The starting design is a nanobody modelled against a YdhG-like domain-containing protein from Actinomycetota.

Target sequence: MDEVEKVLAARAPGIAALARRACTLALDVFPDAVVTADADNIGFGAGRGYRGLVFVVTPQRAHVTLGIARGVGLPDPAGLLEGAGKVHRHVKIRGEADLDRPELRALMVAAVSASQ

Starting nanobody: QVQLVESGGGLVQAGGSLRLSCAASGFTLSPYEMAWYRQAPGKQRELVAAIQSSGSTNYADFVKGRFTISRGNAKNTVYLQMNSLSVEDTAVYYCATFVFDPDGNMEEYWGQGTQVTVSS

Predicted starting complex, target first:
Amino acid sequence: MDEVEKVLAARAPGIAALARRACTLALDVFPDAVVTADADNIGFGAGRGYRGLVFVVTPQRAHVTLGIARGVGLPDPAGLLEGAGKVHRHVKIRGEADLDRPELRALMVAAVSASQ
Amino acid sequence: QVQLVESGGGLVQAGGSLRLSCAASGFTLSPYEMAWYRQAPGKQRELVAAIQSSGSTNYADFVKGRFTISRGNAKNTVYLQMNSLSVEDTAVYYCATFVFDPDGNMEEYWGQGTQVTVSS
């Protein structure tokens, strides 16, 4: 079982499906991403360890956390970004509709562009 | 409260060795990755070496086998053994830790840095 499937298999089927959908969106926006995983997190980045990450998908009990590396500097007119860290931000994904928002896609495209 | 304390920097002649240490405390979760970065005057901060919680290591190309990152025992200590130093290794060396908190948020913490100066 690959490392991504191990993270997903540890979660309830509804959350796992939502997390898989989030991963599909991340790869659509960032097709050249190197995909990595640890026990709880799926990372999408340039393959240079933690600081190369652009997105992180973390299945939670009742939602999925979509981490946006260095999100503090990104335009966010819809107010999707949350977090109190110095530079990193996240978006909470509670359902498919959250993943269908064009504002989320725009934010993710901006994150990839800033990482280049 | 998270604290990172570097030590082991100093002045050394070219060809010499130094061992940098970083003690990290105040974490409620084990770091995903611990790393050494460096910054020379007029240059951007750059990765030197990293070690992930899995034990996997990553080295910048300029290291060329001269440096070794390793973890100490379970108290979030990381070392950088630096051998065959050259003048081009002169920089401030920073310890960094990178974590995911319980909500899955990315967090990074940096030490204050330790100066390494290599003289010819």

The binder gathers around target Y50, touching it with Y32 and E33 from CDR1 and F98, F100 and M106 from CDR3. Next door, target R51 forms a salt bridge with binder E108. Numbering is sequential along each chain, with no antibody scheme applied.

All structures and binding effects here are computed by a prediction model, not measured at the bench. Each round modifies the best design so far, called the reference.

## Round 1: F98L

Binder F98 rests against target Y50 and R51. Is F98L expected to improve or spoil binding?

Prediction: It spoils it. No reliable pose emerges, so lost aromatic packing is only a possible cause.

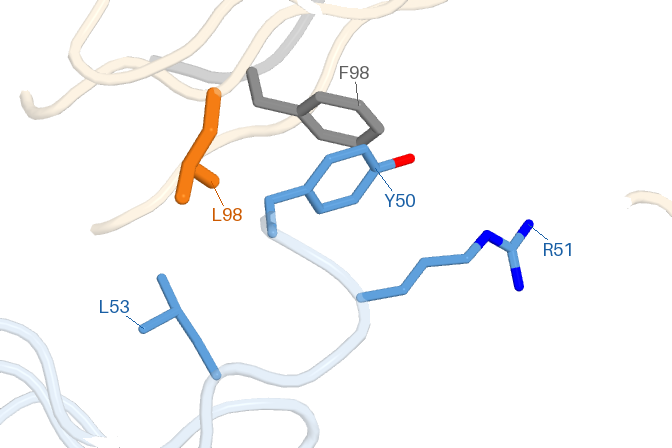
F98L beside target Y50, R51 and L53, with the old side chain gray, the new one orange and target residues blue. In every panel, a dashed line is a polar contact in that particular model; the text follows the consensus of the predictions, so the two can differ.

## Round 2: Y32I+F100Y+G104S+N105H

Y32 touches target D38 and Y50, F100 touches target N41, Y50 and V56, G104 grazes the surface, and N105 hydrogen-bonds to target H90. True or false: these substitutions would boost predicted affinity.

Prediction: False; affinity falls sharply. The variant cannot be placed confidently, and no single change can be blamed.

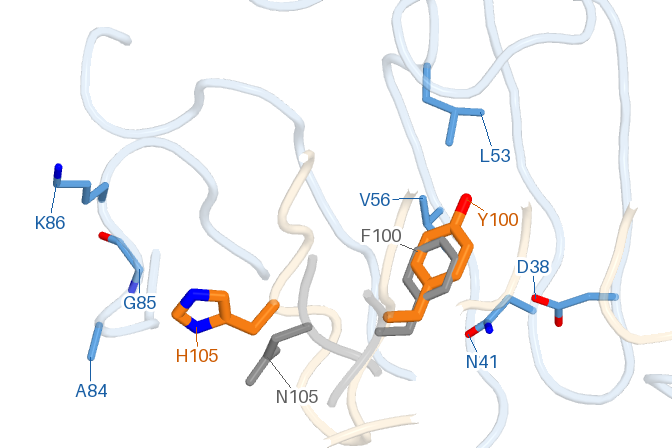
F100Y and N105H near target N41, V56 and A84.

## Round 3: P31S+Q52L+N58D+M106F

P31 has no steady contact, Q52 and N58 brush the target around G49, and M106 lies against target Y50, L53, V56, A69 and H88. Is this set tolerated without loss of predicted affinity?

Prediction: Yes, and affinity improves greatly. All four substitutions enter the reference.

The pose shifts. S31 makes a backbone-to-backbone hydrogen bond with target A39, L52 touches only lightly, D58 forms salt bridges with target R48 and R51, and F106 settles on target G67, A69 and H88. Target R51 also trades packing with binder Y37 and F98 for L47 and a salt bridge with E33. Pairing acids with arginines probably helps, though this round cannot divide the credit.

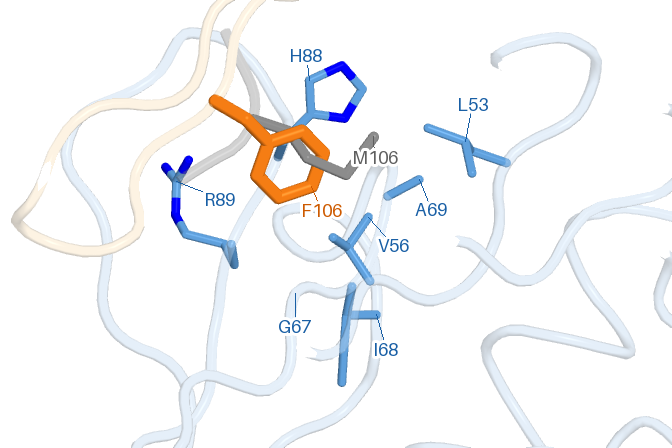
M106F among target G67, A69 and H88.

## Round 4: G104D

The backbone of G104 now hydrogen-bonds to target H90. Does G104D help or hurt modelled binding?

Prediction: It hurts badly. D104 only skims target G85 and H90. Binder E108 gains a salt bridge to target R70, but the losses include D103's bond to target H90 and D58's bridge to target R48. The loop may need glycine's flexibility to present its backbone.

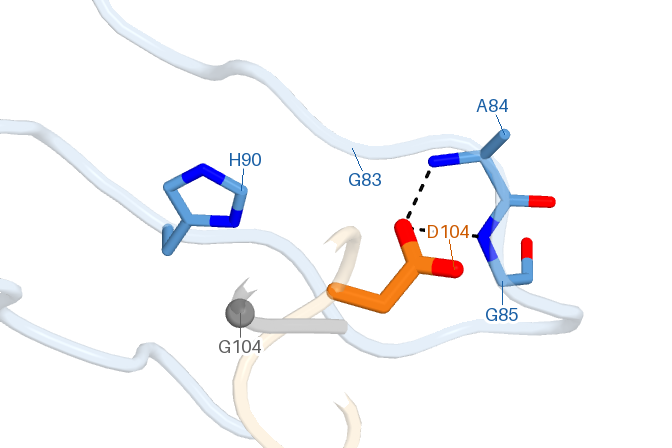
G104D near target G85 and H90, with the old binder laid onto the new pose.

## Round 5: A50I

Binder A50 makes slight contact with target R51. True or false: A50I would raise predicted affinity.

Prediction: False; affinity goes down. I50 reaches target R48, but binder E33 and D58 both lose their salt bridges to target R51. The added bulk probably crowds that charged cluster.

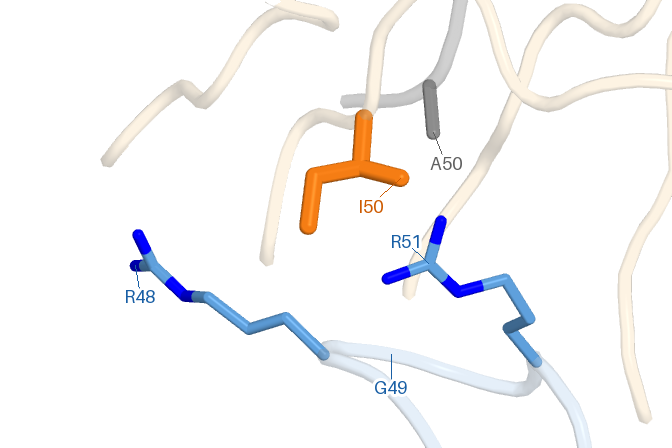
A50I beside target R48, G49 and R51.

## Round 6: S31Y+E33D+F98Y+D103T

S31 bonds to target A39, E33 to target Y50 and R51, and D103 to target H90, while F98 contacts target Y50, L53 and H88. Does predicted affinity survive replacing all four?

Prediction: No, much of it is lost. There is no dependable pose to show why, although the shorter aspartate might fall short of E33's partners.

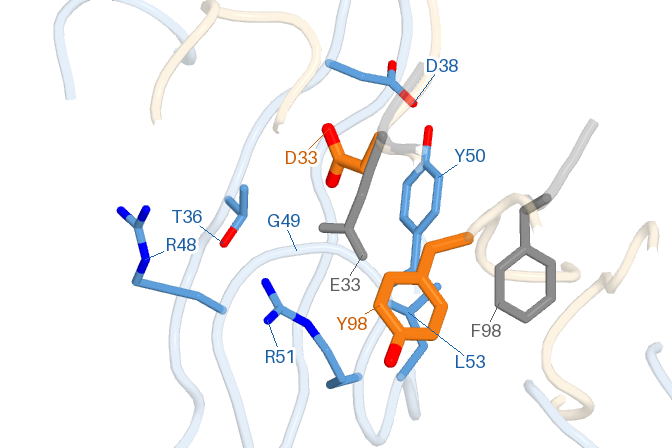
E33D and F98Y laid onto the earlier pose, near target Y50, R51 and L53.

## Round 7: N105S

N105 hydrogen-bonds to the backbone of target A84. Is N105S expected to strengthen or weaken binding?

Prediction: It weakens it. S105 merely brushes target H90. Binder P102 gains a backbone bond to target Q60, but D103 and G104 lose theirs to target H90. Serine seems too short to replace asparagine's amide.

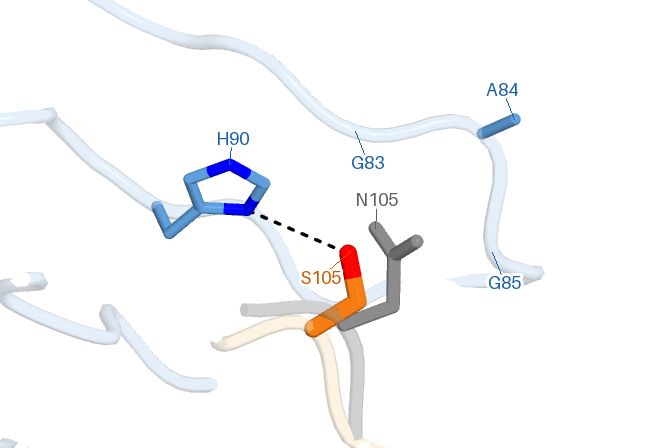
N105S near target A84 and H90.

## Round 8: T57D+F100Q+G104S+N105S

T57 grazes target R48, F100 sits on target N41, Y50 and V56, and G104 and N105 bond to target H90 and A84, respectively. True or false: this combination would lift computed affinity.

Prediction: False; affinity drops steeply. The binder adopts a different pose, with D57 lacking a steady partner, Q100 on target T58, the S104 backbone bonded to target T65, and S105 scarcely engaged. Removing several CDR3 anchors together may explain the move.

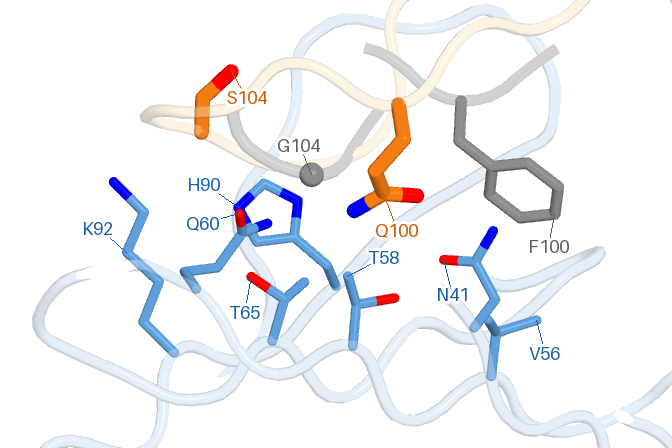
F100Q and G104S near target V56, T58, T65 and H90.

## Round 9: S31Q+A50V+S56K+F106Y

S31 bonds to target A39, A50 and S56 skim target R51 and R48, and F106 covers target G67, A69 and H88. Are these substitutions tolerated without a predicted cost?

Prediction: No, the loss of affinity is large. No trustworthy pose results. Lysine near target R48 could be repelled, but that is one guess among several.

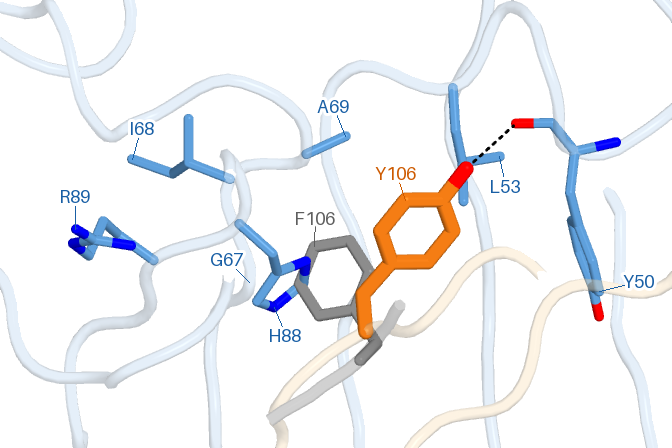
F106Y beside target G67, A69 and H88.

## Round 10: F100Y

F100 nestles against target N41, Y50 and V56, and F100Y adds one hydroxyl. Does that improve or spoil modelled binding?

Prediction: It spoils it severely. Y100 contacts target T58 and T65 instead. The original site probably lacks room or a suitable partner for the polar tip.

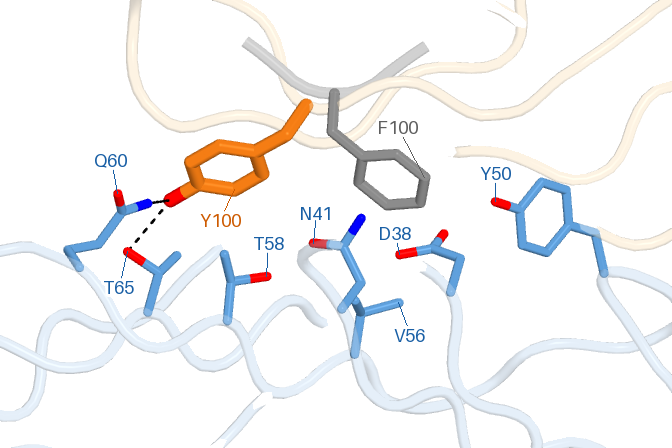
F100Y among target N41, Y50, V56, T58 and T65.

## Round 11: F98L

In the current reference, F98 touches target Y50, L53 and H88. True or false: F98L would boost predicted affinity.

Prediction: True, affinity goes up, and L98 joins the reference. Leucine keeps only the packing on target Y50, so contacts alone do not explain the gain. The same substitution hurt in round 1, suggesting that its effect depends on the pose and neighbours acquired in round 3.

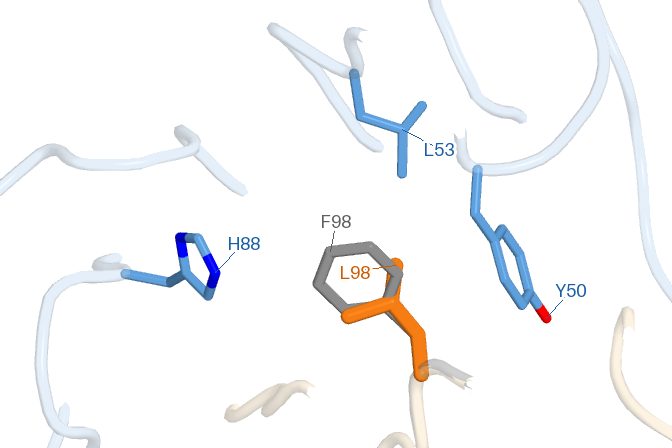
F98L beside target Y50, L53 and H88.

## Round 12: N105T

N105 still bonds to the backbone of target A84. Is N105T tolerated without loss of computed affinity?

Prediction: No, affinity declines. T105 bonds to target H90 instead. Binder F106 gains packing on target V56, while E107 loses its packing on target K86. The new hydrogen bond appears a poor trade for the old one.

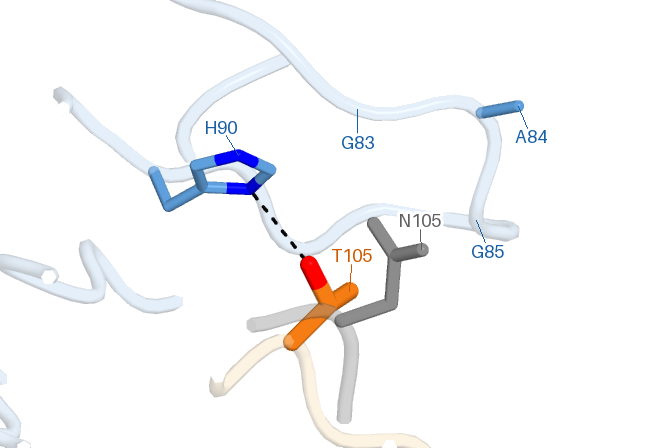
N105T near target A84, G85 and H90.

## Round 13: E33M

E33 lies against target G49, hydrogen-bonds with target Y50 and forms a salt bridge with target R51. Is E33M expected to help or harm binding?

Prediction: It harms it. M33 retains only packing on target Y50. Binder S53 gains bonds to target D38, but Y32 loses its packing on target Y50 and D58 its bridge to target R51. The carboxylate likely organizes contacts beyond its own.

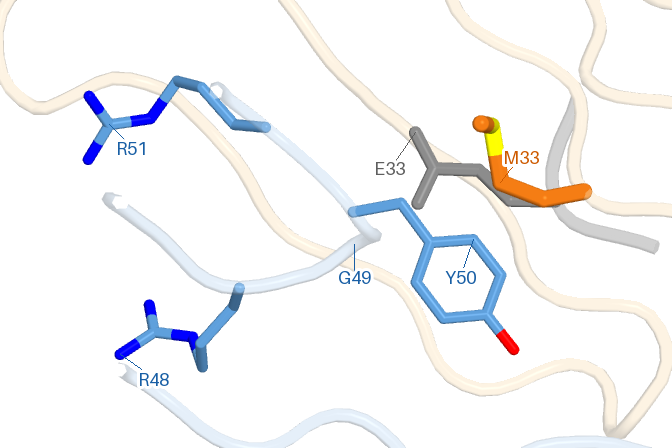
E33M beside target G49, Y50 and R51.

## Round 14: N105V

N105V removes the amide that bonds to target A84. True or false: it would increase modelled affinity.

Prediction: False; affinity decreases. V105 leans on target H90, binder D103 gains backbone bonds to target Q60 and T65, and E108 loses packing on target H88. Valine's side chain cannot hydrogen-bond, and the rearrangement apparently fails to compensate.

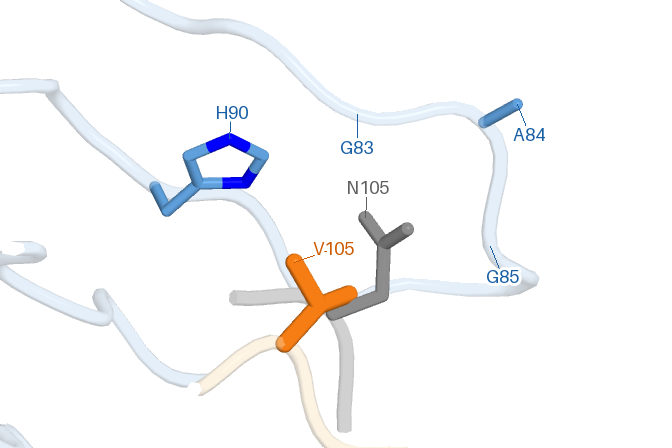
N105V near target A84 and H90.

## Round 15: S31P+D58N+L98R+F106M

S31 now only grazes the target, D58 pairs with target R48 and R51, L98 touches target Y50, and F106 covers target G67, A69 and H88. Does predicted affinity withstand three reversions plus L98R?

Prediction: No, it falls heavily. Without a credible pose the cause is uncertain, but removing an acid and adding a base seems ill suited to the target's arginines.

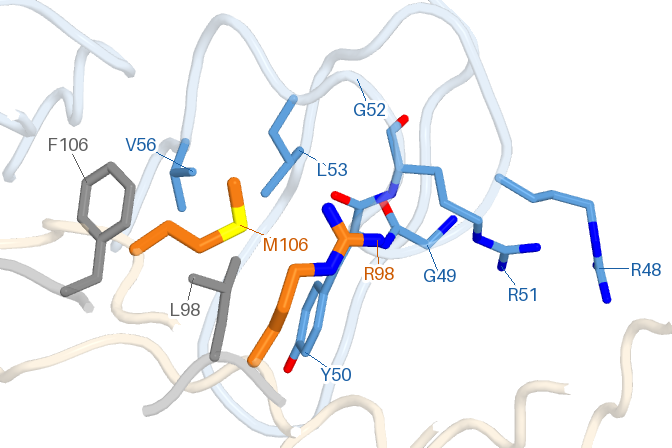
F106M and L98R laid onto the earlier pose, near target Y50, R51, L53 and V56.

## Round 16: E33V

E33 links to target Y50 by hydrogen bonds and to target R51 by charge. Does E33V strengthen or weaken computed binding?

Prediction: It weakens it greatly. V33 packs against target G49 and Y50 without those polar links, and binder D58 loses its bridges to both arginines. Short, branched valine may disturb this network more than flexible methionine does.

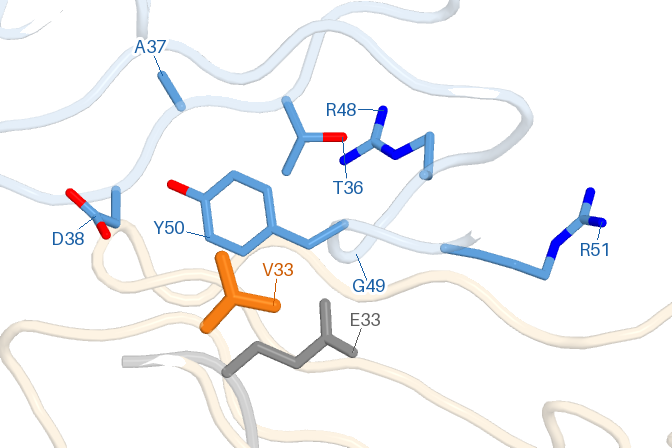
E33V near target R48, G49, Y50 and R51.

## Round 17: D58N

D58 forms salt bridges with target R48 and R51. True or false: restoring the starting asparagine would raise predicted affinity.

Prediction: False; affinity plunges. N58 keeps only a glancing contact with target R48. The two side chains are similar in size, so charge is the likely difference, which supports N58D as a contributor in round 3.

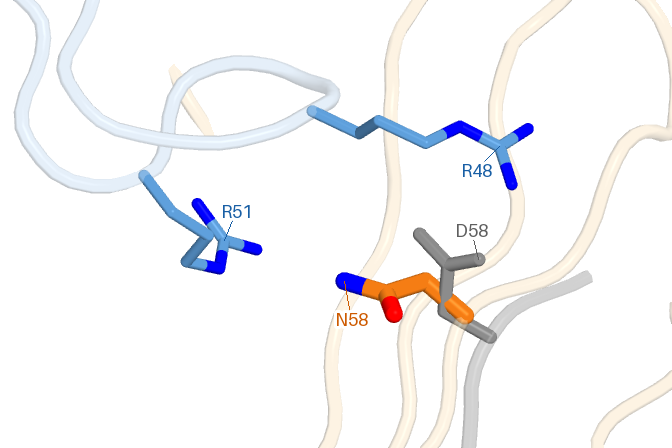
D58N beside target R48 and R51.

## Round 18: Y32W+E33M+L52H+F100V

Y32, E33 and F100 all contact target Y50, with E33 also holding target R51, while L52 touches the surface lightly. Is this set tolerated without loss of modelled affinity?

Prediction: No, a great deal is lost. In a shifted pose, W32, M33 and H52 gather on target D38, and V100 keeps only target N41. Binder D58 loses its salt bridges, which the new contacts probably cannot replace.

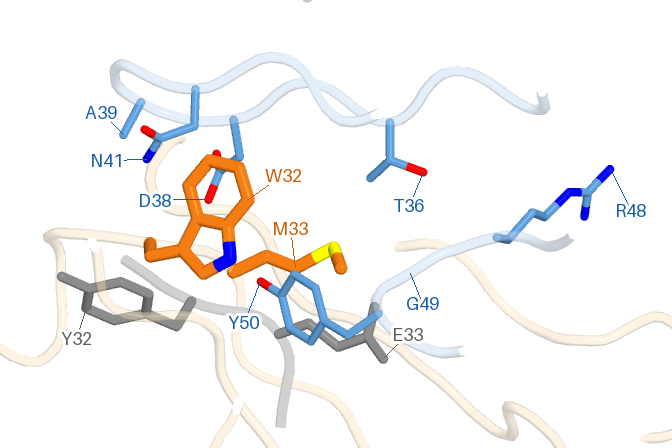
E33M and Y32W near target T36, D38, N41 and Y50.

## Round 19: N105G

N105G removes the side chain that reaches target A84. Is it expected to improve or spoil binding?

Prediction: It spoils it. G105 makes only faint contact with target H90. As with serine, threonine and valine, the missing bond to target A84 is the likely cost.

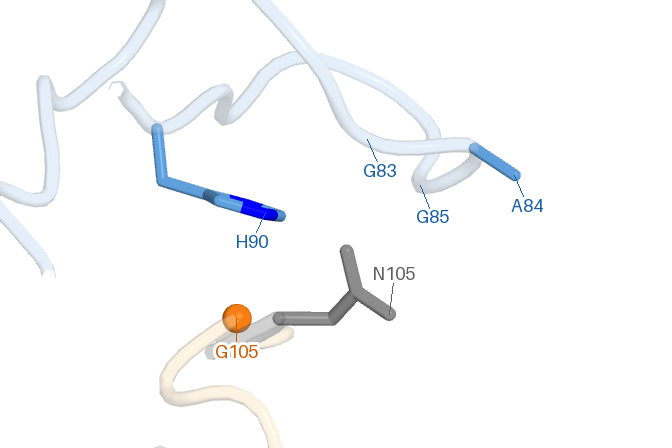
N105G near target G83, A84, G85 and H90.

## What this target wants

The best design overall is the round 11 reference, P31S+Q52L+N58D+F98L+M106F. It is predicted to bind far better than the start, with a confidently modelled interface.

Final nanobody: QVQLVESGGGLVQAGGSLRLSCAASGFTLSSYEMAWYRQAPGKQRELVAAILSSGSTDYADFVKGRFTISRGNAKNTVYLQMNSLSVEDTAVYYCATLVFDPDGNFEEYWGQGTQVTVSS

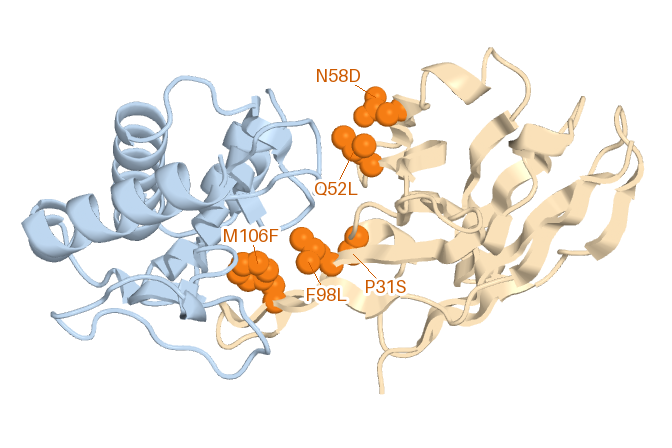
The final complex, with the target pale blue, the binder pale orange and side chains that differ from the start as orange spheres.

The predictions favor acids facing the target's arginines: binder D58 for target R48 and R51, and binder E33 for target R51 and the backbone of Y50. Neutral replacements fare worse at both positions, and keeping binder A50 small appears to leave this network room.

In CDR3, they favor phenylalanine at 100 against target N41, Y50 and V56, glycine at 104, and asparagine at 105 to reach the backbone of target A84. Tyrosine at 100 and aspartate at 104 are especially worth avoiding. Binder F106 supplies aromatic packing on target G67, A69 and H88, although its contribution, like those of S31 and L52, is never isolated. Leucine at 98 is favored only once the round 3 substitutions are present, so a change that scores poorly in one setting can deserve another try in the next.